# Side-chain swaps in a nanobody against an ABM domain-containing protein

The site on this ABM domain-containing protein from Actinomycetes posed a mixed chemical problem. Methionine, leucine and valine lay close to glutamate, aspartate and lysine, across a helical stretch and a neighbouring strand. A binder covering such a surface has to bury nonpolar groups while leaving the charges either solvated or paired.

Target sequence: MSPVIVVATISPKPGEEAAVRDAVLAAIPQVHAEPGCGKYALHEATGDSTDLVMIERWESMEALAAHGKAPALAELGKAIGNLLAAPLDVKTFTAVPAGDDDKGAV

Starting nanobody (VHH): QVQLVESGGGLVQAGGSLRLSCAASGSIGRIIMWGWYRQAPGKQRELVAAILNNGDTYYADSVKGRFTLSRDNAKNTVYLQMNSLKPEDTAVYYCNVWANGHYWGQGTQVTVSS

Here is the predicted structure of the unmutated complex.
Amino acid sequence: MSPVIVVATISPKPGEEAAVRDAVLAAIPQVHAEPGCGKYALHEATGDSTDLVMIERWESMEALAAHGKAPALAELGKAIGNLLAAPLDVKTFTAVPAGDDDKGAV
Amino acid sequence: QVQLVESGGGLVQAGGSLRLSCAASGSIGRIIMWGWYRQAPGKQRELVAAILNNGDTYYADSVKGRFTLSRDNAKNTVYLQMNSLKPEDTAVYYCNVWANGHYWGQGTQVTVSS
């Protein structure tokens, strides 16, 4: 099964940045325990943006589908759903591996 | 708001074929994944086939080579062509759309007799 890469952009409302960030951080340990979670790593935008980006690797589409219905994501959605300036922007990718195994793939 | 309408189920002899469809209506937003799930009596609901927004498809090992998922973006519809059906494919089949939440159809029964 080919891994699926996910890039999810999370855009907090003004004034809700810390609450959103904290809620996302609190969900991370539970997500890391989900079957097929290869990577789930939170990033902050540089500069003036307050966007957060989750960079994820799921070992299969089945694992990603299960994550989408899992308790951690459901609870996170309830915690932050009214705190976002825009809906989550979720994009999916498959790798184009090249060069060094560590450097050329997420 | 958003409705999923499933059709195409029924009774079929082993070795036969069925084609399921799932049409979405309403404002669904950006779709992450369309999925077909099935649930046999006494079993957990399992993912059978899925298609990502980029068009990549997944099939469970138990159906690979026999089932084909396709999408008609103009009609907001996905299809599951099920060939070479076996009695173990008997289940209620559910369409799922994952977007800013999950939307489920009511399910359509597929029964494969030996």

All structures and binding effects described here were computed with a model, and none was measured. Residues are numbered sequentially along each chain, without an antibody numbering scheme. Each mutant was made from, and compared with, the best design up to that point, called the parent sequence.

## 1. L52E

The CDR2 swap L52E sharply decreased predicted affinity. Binder L52 had rested against target V4 and M61, both nonpolar, and the glutamate mutant could not be placed reliably on the target. A carboxylate in that position would probably have had to shed water without finding a charged partner. The starting design remained the parent sequence.

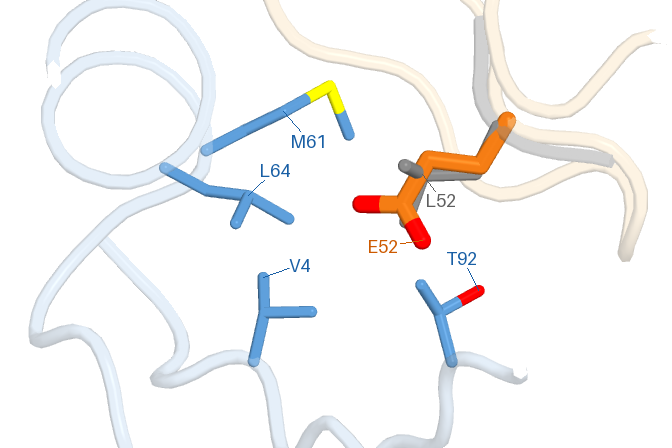
L52E laid onto the parent's pose, with the old side chain in gray, the new one in orange, and target V4, M61, L64 and T92 in blue. Only one of the repeated predictions is pictured each time, with dashes for its possible hydrogen bonds; the discussion ignores those that don't recur across predictions.

## 2. H102Q

With H102Q in CDR3, the nanobody was predicted to bind much more weakly. Histidine had lain against target G68 and hydrogen-bonded to its backbone, whereas glutamine gave no dependable model of the complex. Glutamine can also form hydrogen bonds, so its length and flexibility may have been the difficulty in meeting a fixed backbone group. The swap was dropped.

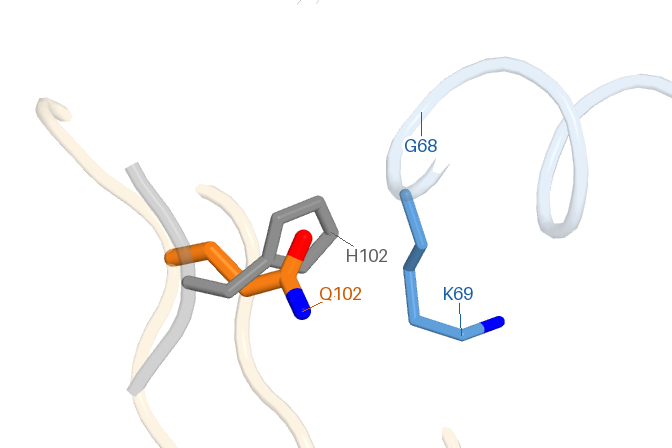
H102Q superimposed on the parent's pose beside target G68 and K69.

## 3. M33I

M33I, in CDR1, left predicted affinity essentially unchanged. Isoleucine covered the same helical residues as methionine had, target M61, L64 and A65. This patch appeared to accept either a flexible or a branched hydrophobic side chain of about this size. With nothing gained, the parent sequence kept M33.

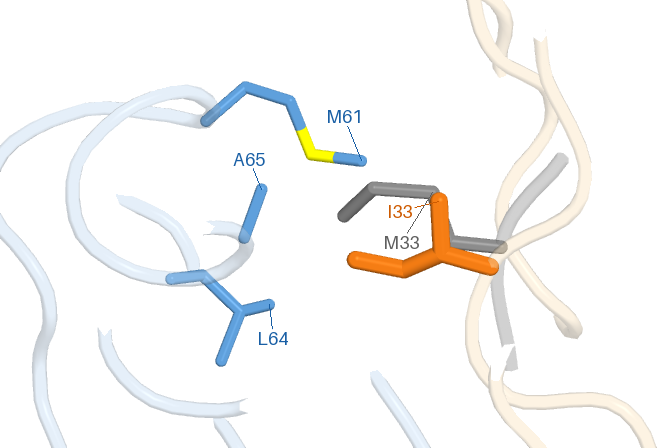
M33I with target M61, L64 and A65.

## 4. L52P

Predicted affinity increased with the CDR2 swap L52P. Leucine had contacted target V4 and M61, while proline sat against target T92 on the strand. Binder R30 gave up its salt bridge to target D89 and instead lay against P87, hydrogen-bonding to its backbone. Binder L47 gained contact with target M61, binder Y37 stopped packing against target K69, and binder N53 lost its hydrogen bond to target T92.

Proline kept the position nonpolar and restricts the backbone, so it may have held CDR2 in a more suitable shape. With so much rearranged, no single contact explained the gain. L52P entered the parent sequence.

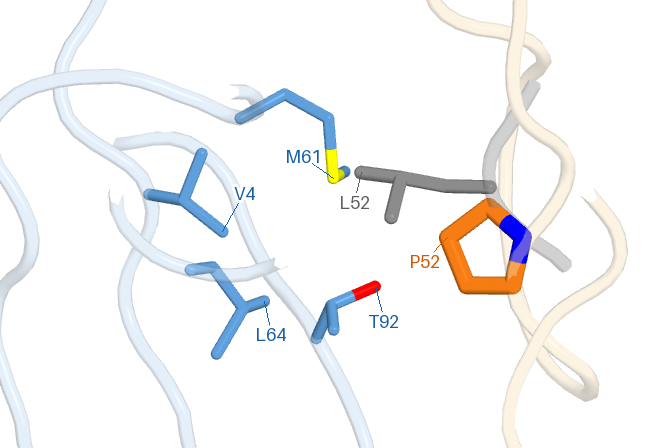
L52P among target V4, M61, L64 and T92.

## 5. I32P

The CDR1 mutant I32P was predicted to bind far more weakly. Binder I32 had made a hydrophobic contact with target V90 on the strand, and no convincing complex emerged after the swap. Proline has a shorter reach and lacks a backbone NH, so it could have both loosened this contact and distorted the loop next to binder M33. Isoleucine stayed.

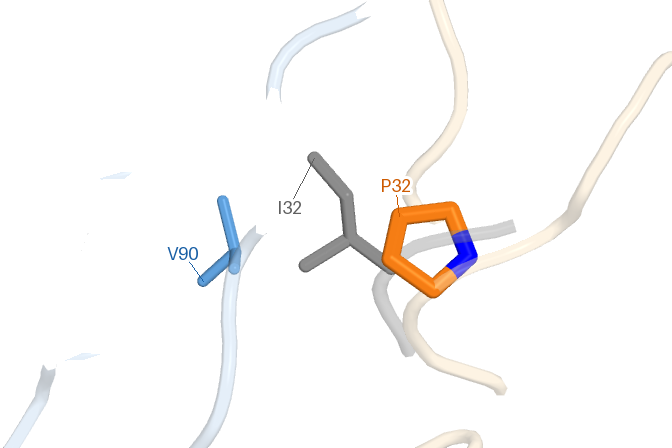
I32P overlaid on the parent's pose next to target V90.

## 6. Y58L

Y58L, in CDR2, caused a large decrease in predicted affinity. In this parent, the tyrosine lay against target M61; with leucine, the nanobody's placement became uncertain. Hydrophobic character alone was evidently not enough, perhaps because leucine lacks the flat ring, reach and hydroxyl of tyrosine. The parent sequence was unchanged.

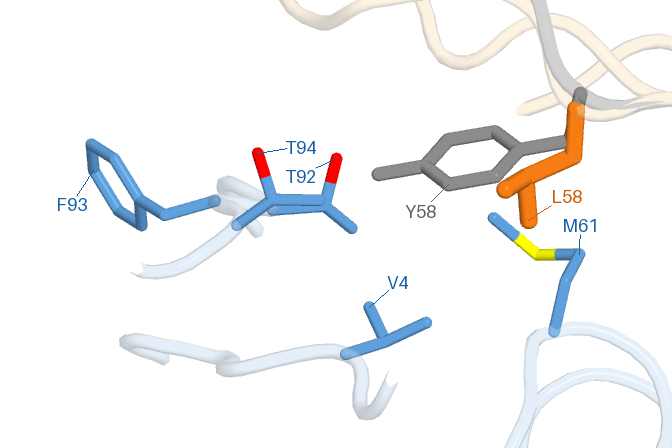
Y58L laid onto the parent's pose, with target V4, M61, T92, F93 and T94.

## 7. R30G

After R30G in CDR1, the nanobody was predicted to bind more tightly. Arginine had leaned on target P87 and hydrogen-bonded to the backbone of P87 and L88, whereas glycine only grazed P87.

The contacts did not explain this improvement. Possibly the long, charged arginine cost more to immobilize and desolvate than its bonds returned, or glycine allowed CDR1 to relax. R30G was carried forward alongside L52P.

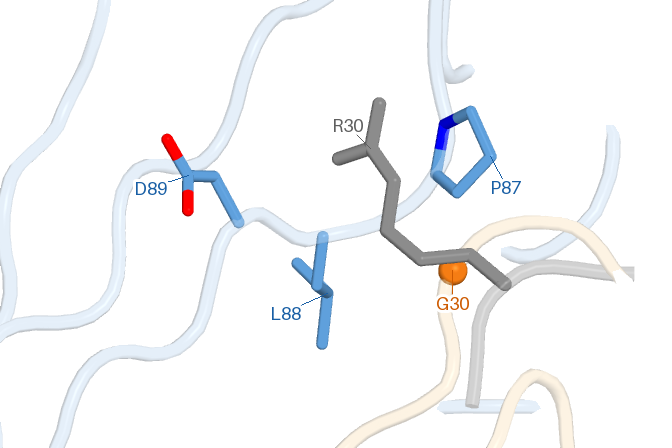
R30G beside target P87, L88 and D89.

## 8. Y58R

Predicted affinity fell steeply with the CDR2 swap Y58R. In the current parent, binder Y58 lay across target M61 and E62 and hydrogen-bonded to E62. Arginine could in principle have paired with that glutamate, yet the mutant had no well-defined binding mode. A flexible, charged chain was probably a poor replacement for a ring that covered methionine while positioning a hydroxyl. Tyrosine was retained.

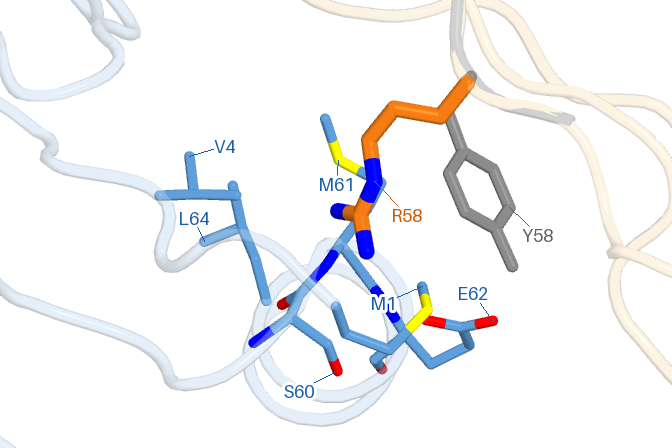
Y58R superimposed on the parent's pose near target M1, V4, S60, M61, E62 and L64.

## 9. P52S

The CDR2 swap P52S decreased predicted affinity. Proline had contacted both target M61 and T92 in this parent, and serine kept only M61. Elsewhere, binder M33 gained contact with target L64 and binder N53 recovered its hydrogen bond to target T92, while binder N54 lost contact with target K91.

The recovered bond did not make up the difference. Taken with leucine and glutamate, serine suggested that this position benefited from proline's rigidity and compact nonpolar surface. P52 stayed in the parent sequence.

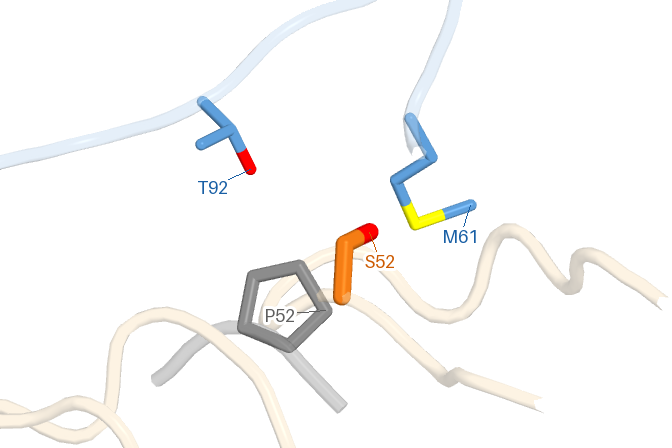
P52S with target M61 and T92.

## 10. H102Y

The CDR3 mutant H102Y was predicted to bind much more weakly. Histidine had hydrogen-bonded to the backbone of target G68 and rested against G68 and K69, but the tyrosine mutant could not be positioned with confidence. Its larger ring carries the polar group farther out, which may have crowded the helix and overshot the backbone partner. The swap was not kept.

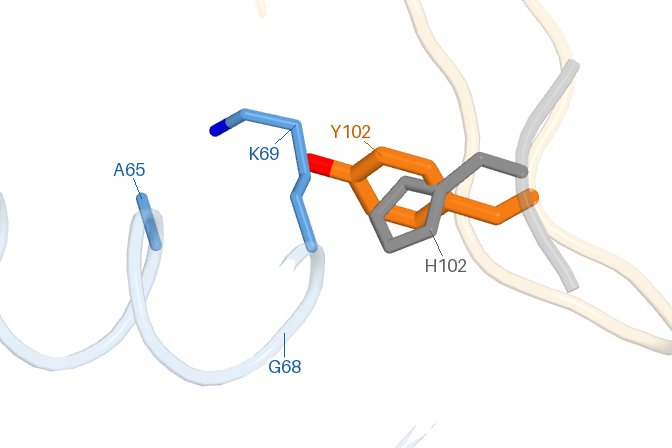
H102Y overlaid on the parent's pose beside target A65, G68 and K69.

## 11. H102N

H102N, in CDR3, increased predicted affinity. Asparagine preserved histidine's hydrogen bond to the target G68 backbone and its packing against K69. It no longer packed against G68, but it added a hydrogen bond to K69. Binder N96 also gained a hydrogen bond to that lysine, while binder P52 lost contact with target M61.

An amide can donate to a backbone carbonyl while accepting from a lysine. Glutamine offered the same group with an extra methylene and had fared badly, albeit in an earlier parent, so the shorter reach probably mattered. H102N joined R30G + L52P in the parent sequence.

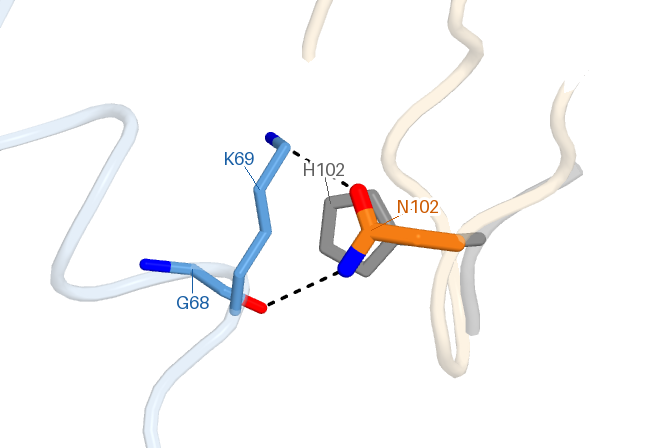
H102N with target G68 and K69.

## 12. I32Q

A large decrease in predicted affinity followed the CDR1 swap I32Q. Isoleucine had sat against target V90, and glutamine yielded no trustworthy bound arrangement. A polar amide has little to gain from a valine side chain. Together with I32P, this pointed to a need for an aliphatic group with isoleucine's reach and shape, and I32 was kept.

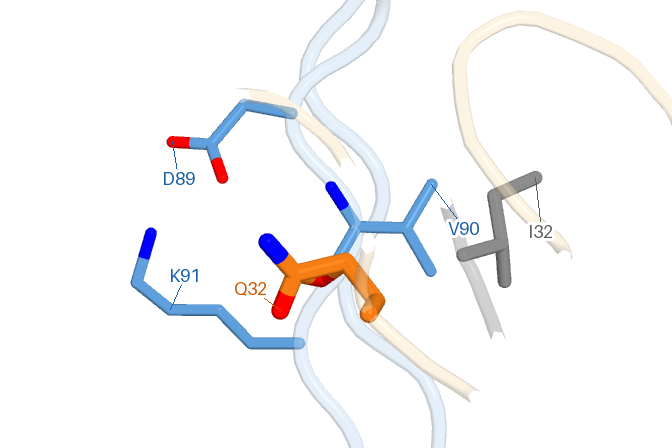
I32Q near target D89, V90 and K91.

## 13. Y58R

Y58R, now made in the parent carrying H102N, was again predicted to bind far more weakly. The CDR2 tyrosine had still covered target M61 and E62 and hydrogen-bonded to E62, and arginine again left the binding mode unresolved. The added bonds around target K69 apparently could not compensate for a loss on this part of the interface. The parent sequence kept Y58.

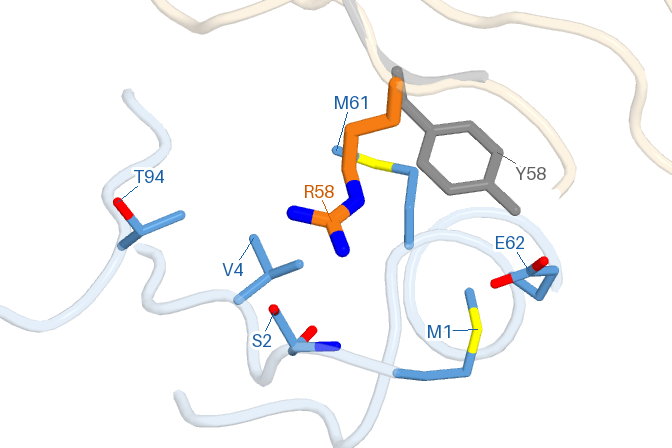
Y58R laid onto the parent's pose, with target M1, S2, V4, M61, E62 and T94.

## 14. W98L

With W98L in CDR3, predicted affinity dropped sharply. Tryptophan had spanned target L64, G68 and L73, and no reliable complex was obtained with leucine. Because glycine has no side chain, G68 leaves a shallow space on the helical surface where a broad ring can lie. Leucine was probably too small to cover it and reach the target leucines as well. The swap was discarded.

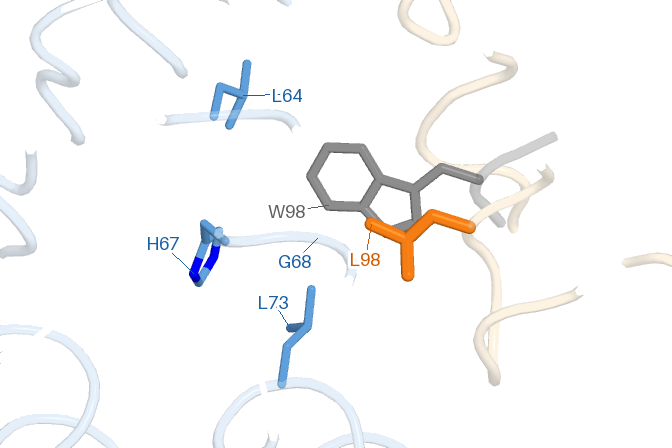
W98L among target L64, H67, G68 and L73.

## 15. G30D

The CDR1 mutant G30D was predicted to bind more weakly. Aspartate made fuller contact with target P87 than glycine had, and binder N54 gained a hydrogen bond to target T92, so the contacts did not account for the decrease. Repulsion from target D89 was one possibility. Since glycine outperformed both arginine and aspartate, backbone freedom or the absence of charge seemed a more general explanation. G30 remained.

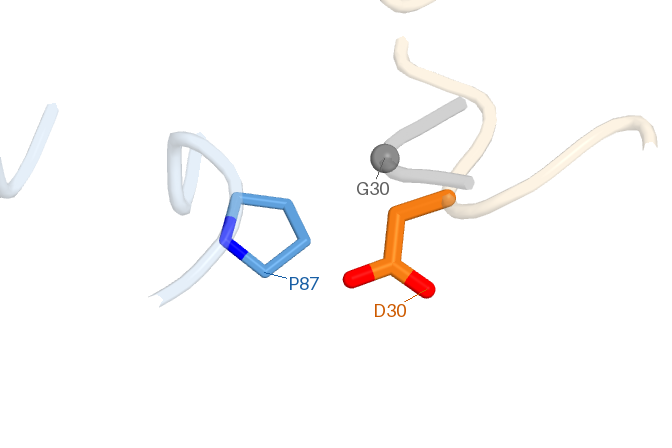
G30D beside target P87.

## 16. N96S

Predicted affinity decreased with the CDR3 swap N96S. Asparagine had hydrogen-bonded to target K69, while serine scarcely reached it. Serine is also polar, but its shorter side chain probably left the hydroxyl too far from the lysine's amino group. The parent sequence retained N96.

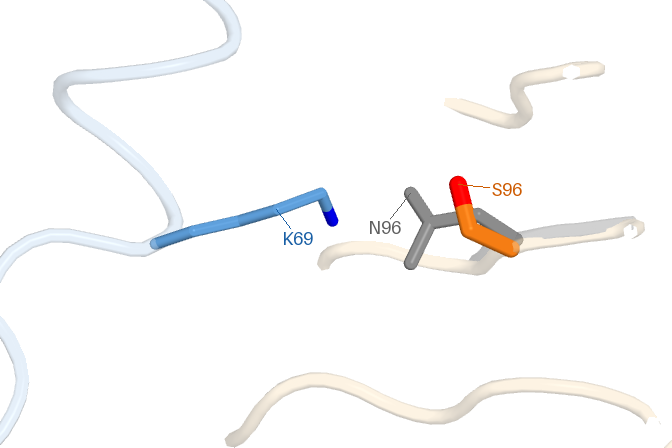
N96S next to target K69.

## 17. W98S

W98S, in CDR3, greatly decreased predicted affinity. The indole had bridged target L64, G68 and L73, and the serine mutant had no credible placement on the target. Serine offers almost none of that nonpolar surface. As leucine had also fared poorly, the position seemed to require breadth as well as hydrophobicity. Tryptophan stayed.

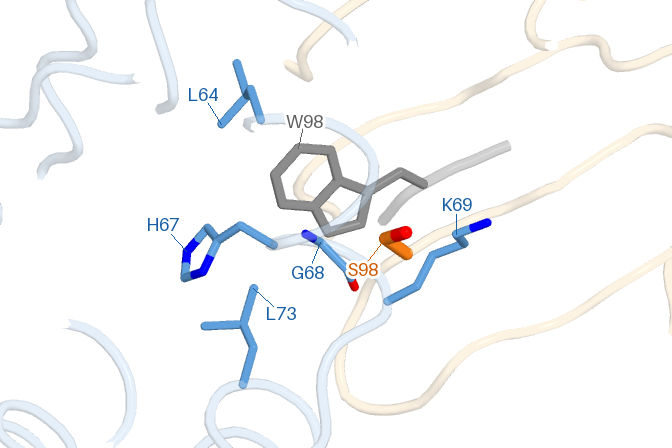
W98S with target L64, H67, G68, K69 and L73.

## 18. N54G

The CDR2 swap N54G made no appreciable difference to predicted affinity. Asparagine had only brushed target D89, V90 and K91, and glycine made no consistent contact with the target. This side chain appeared to sit at the rim and contribute little. The parent sequence was left as it was.

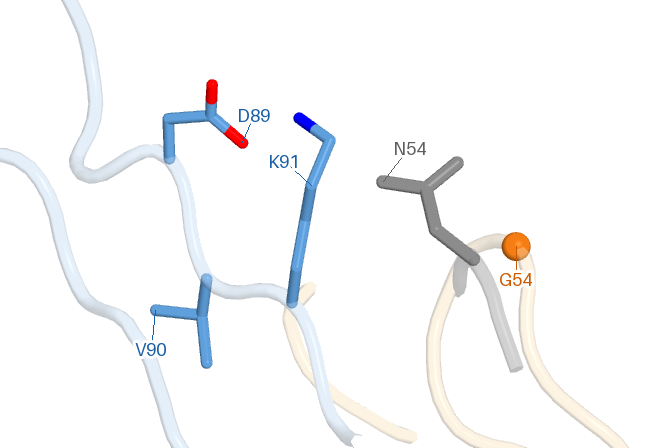
N54G near target D89, V90 and K91.

## The final design

The best design was R30G + L52P + H102N. It was predicted to bind far more tightly than the starting nanobody, although confidence in its modelled interface was only moderate.

Final sequence: QVQLVESGGGLVQAGGSLRLSCAASGSIGGIIMWGWYRQAPGKQRELVAAIPNNGDTYYADSVKGRFTLSRDNAKNTVYLQMNSLKPEDTAVYYCNVWANGNYWGQGTQVTVSS

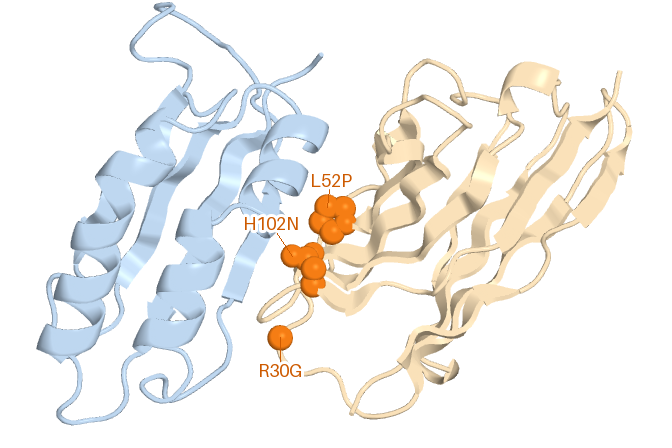
The whole final complex, with the target in pale blue, the binder in pale orange, and the swaps R30G + L52P + H102N as orange spheres.

## What this target wants from a binder

The predictions favored broad nonpolar cover for the target's helical surface. Binder W98 lay over target L64, G68 and L73, and binder Y58 covered target M61 and E62 while hydrogen-bonding to E62. Both positions appeared to need large aromatic side chains. Binder position 33 accepted methionine or isoleucine against target M61 and A65. On the strand, the favored residues were isoleucine at binder position 32, against target V90, and proline at position 52, against target T92.

Around target K69, the predictions favored short amides. Binder N96 and N102 both hydrogen-bonded to the lysine, and N102 also held the backbone of target G68. The binder's framework took part too, with Y37 and W104 against target K69 and L47 against M61 and E62, though no swap tested these residues. At the rim, glycine did best of the residues tried at binder position 30, and position 54 tolerated losing its side chain.

The predictions argued against replacing W98 with smaller residues, Y58 with leucine or arginine, or I32 with proline or glutamine. They also disfavored glutamate or serine at 52, arginine or aspartate at 30, serine at 96, and the longer glutamine or tyrosine at 102. Side-chain shape and reach appeared to be better guides to predicted affinity than added contacts alone.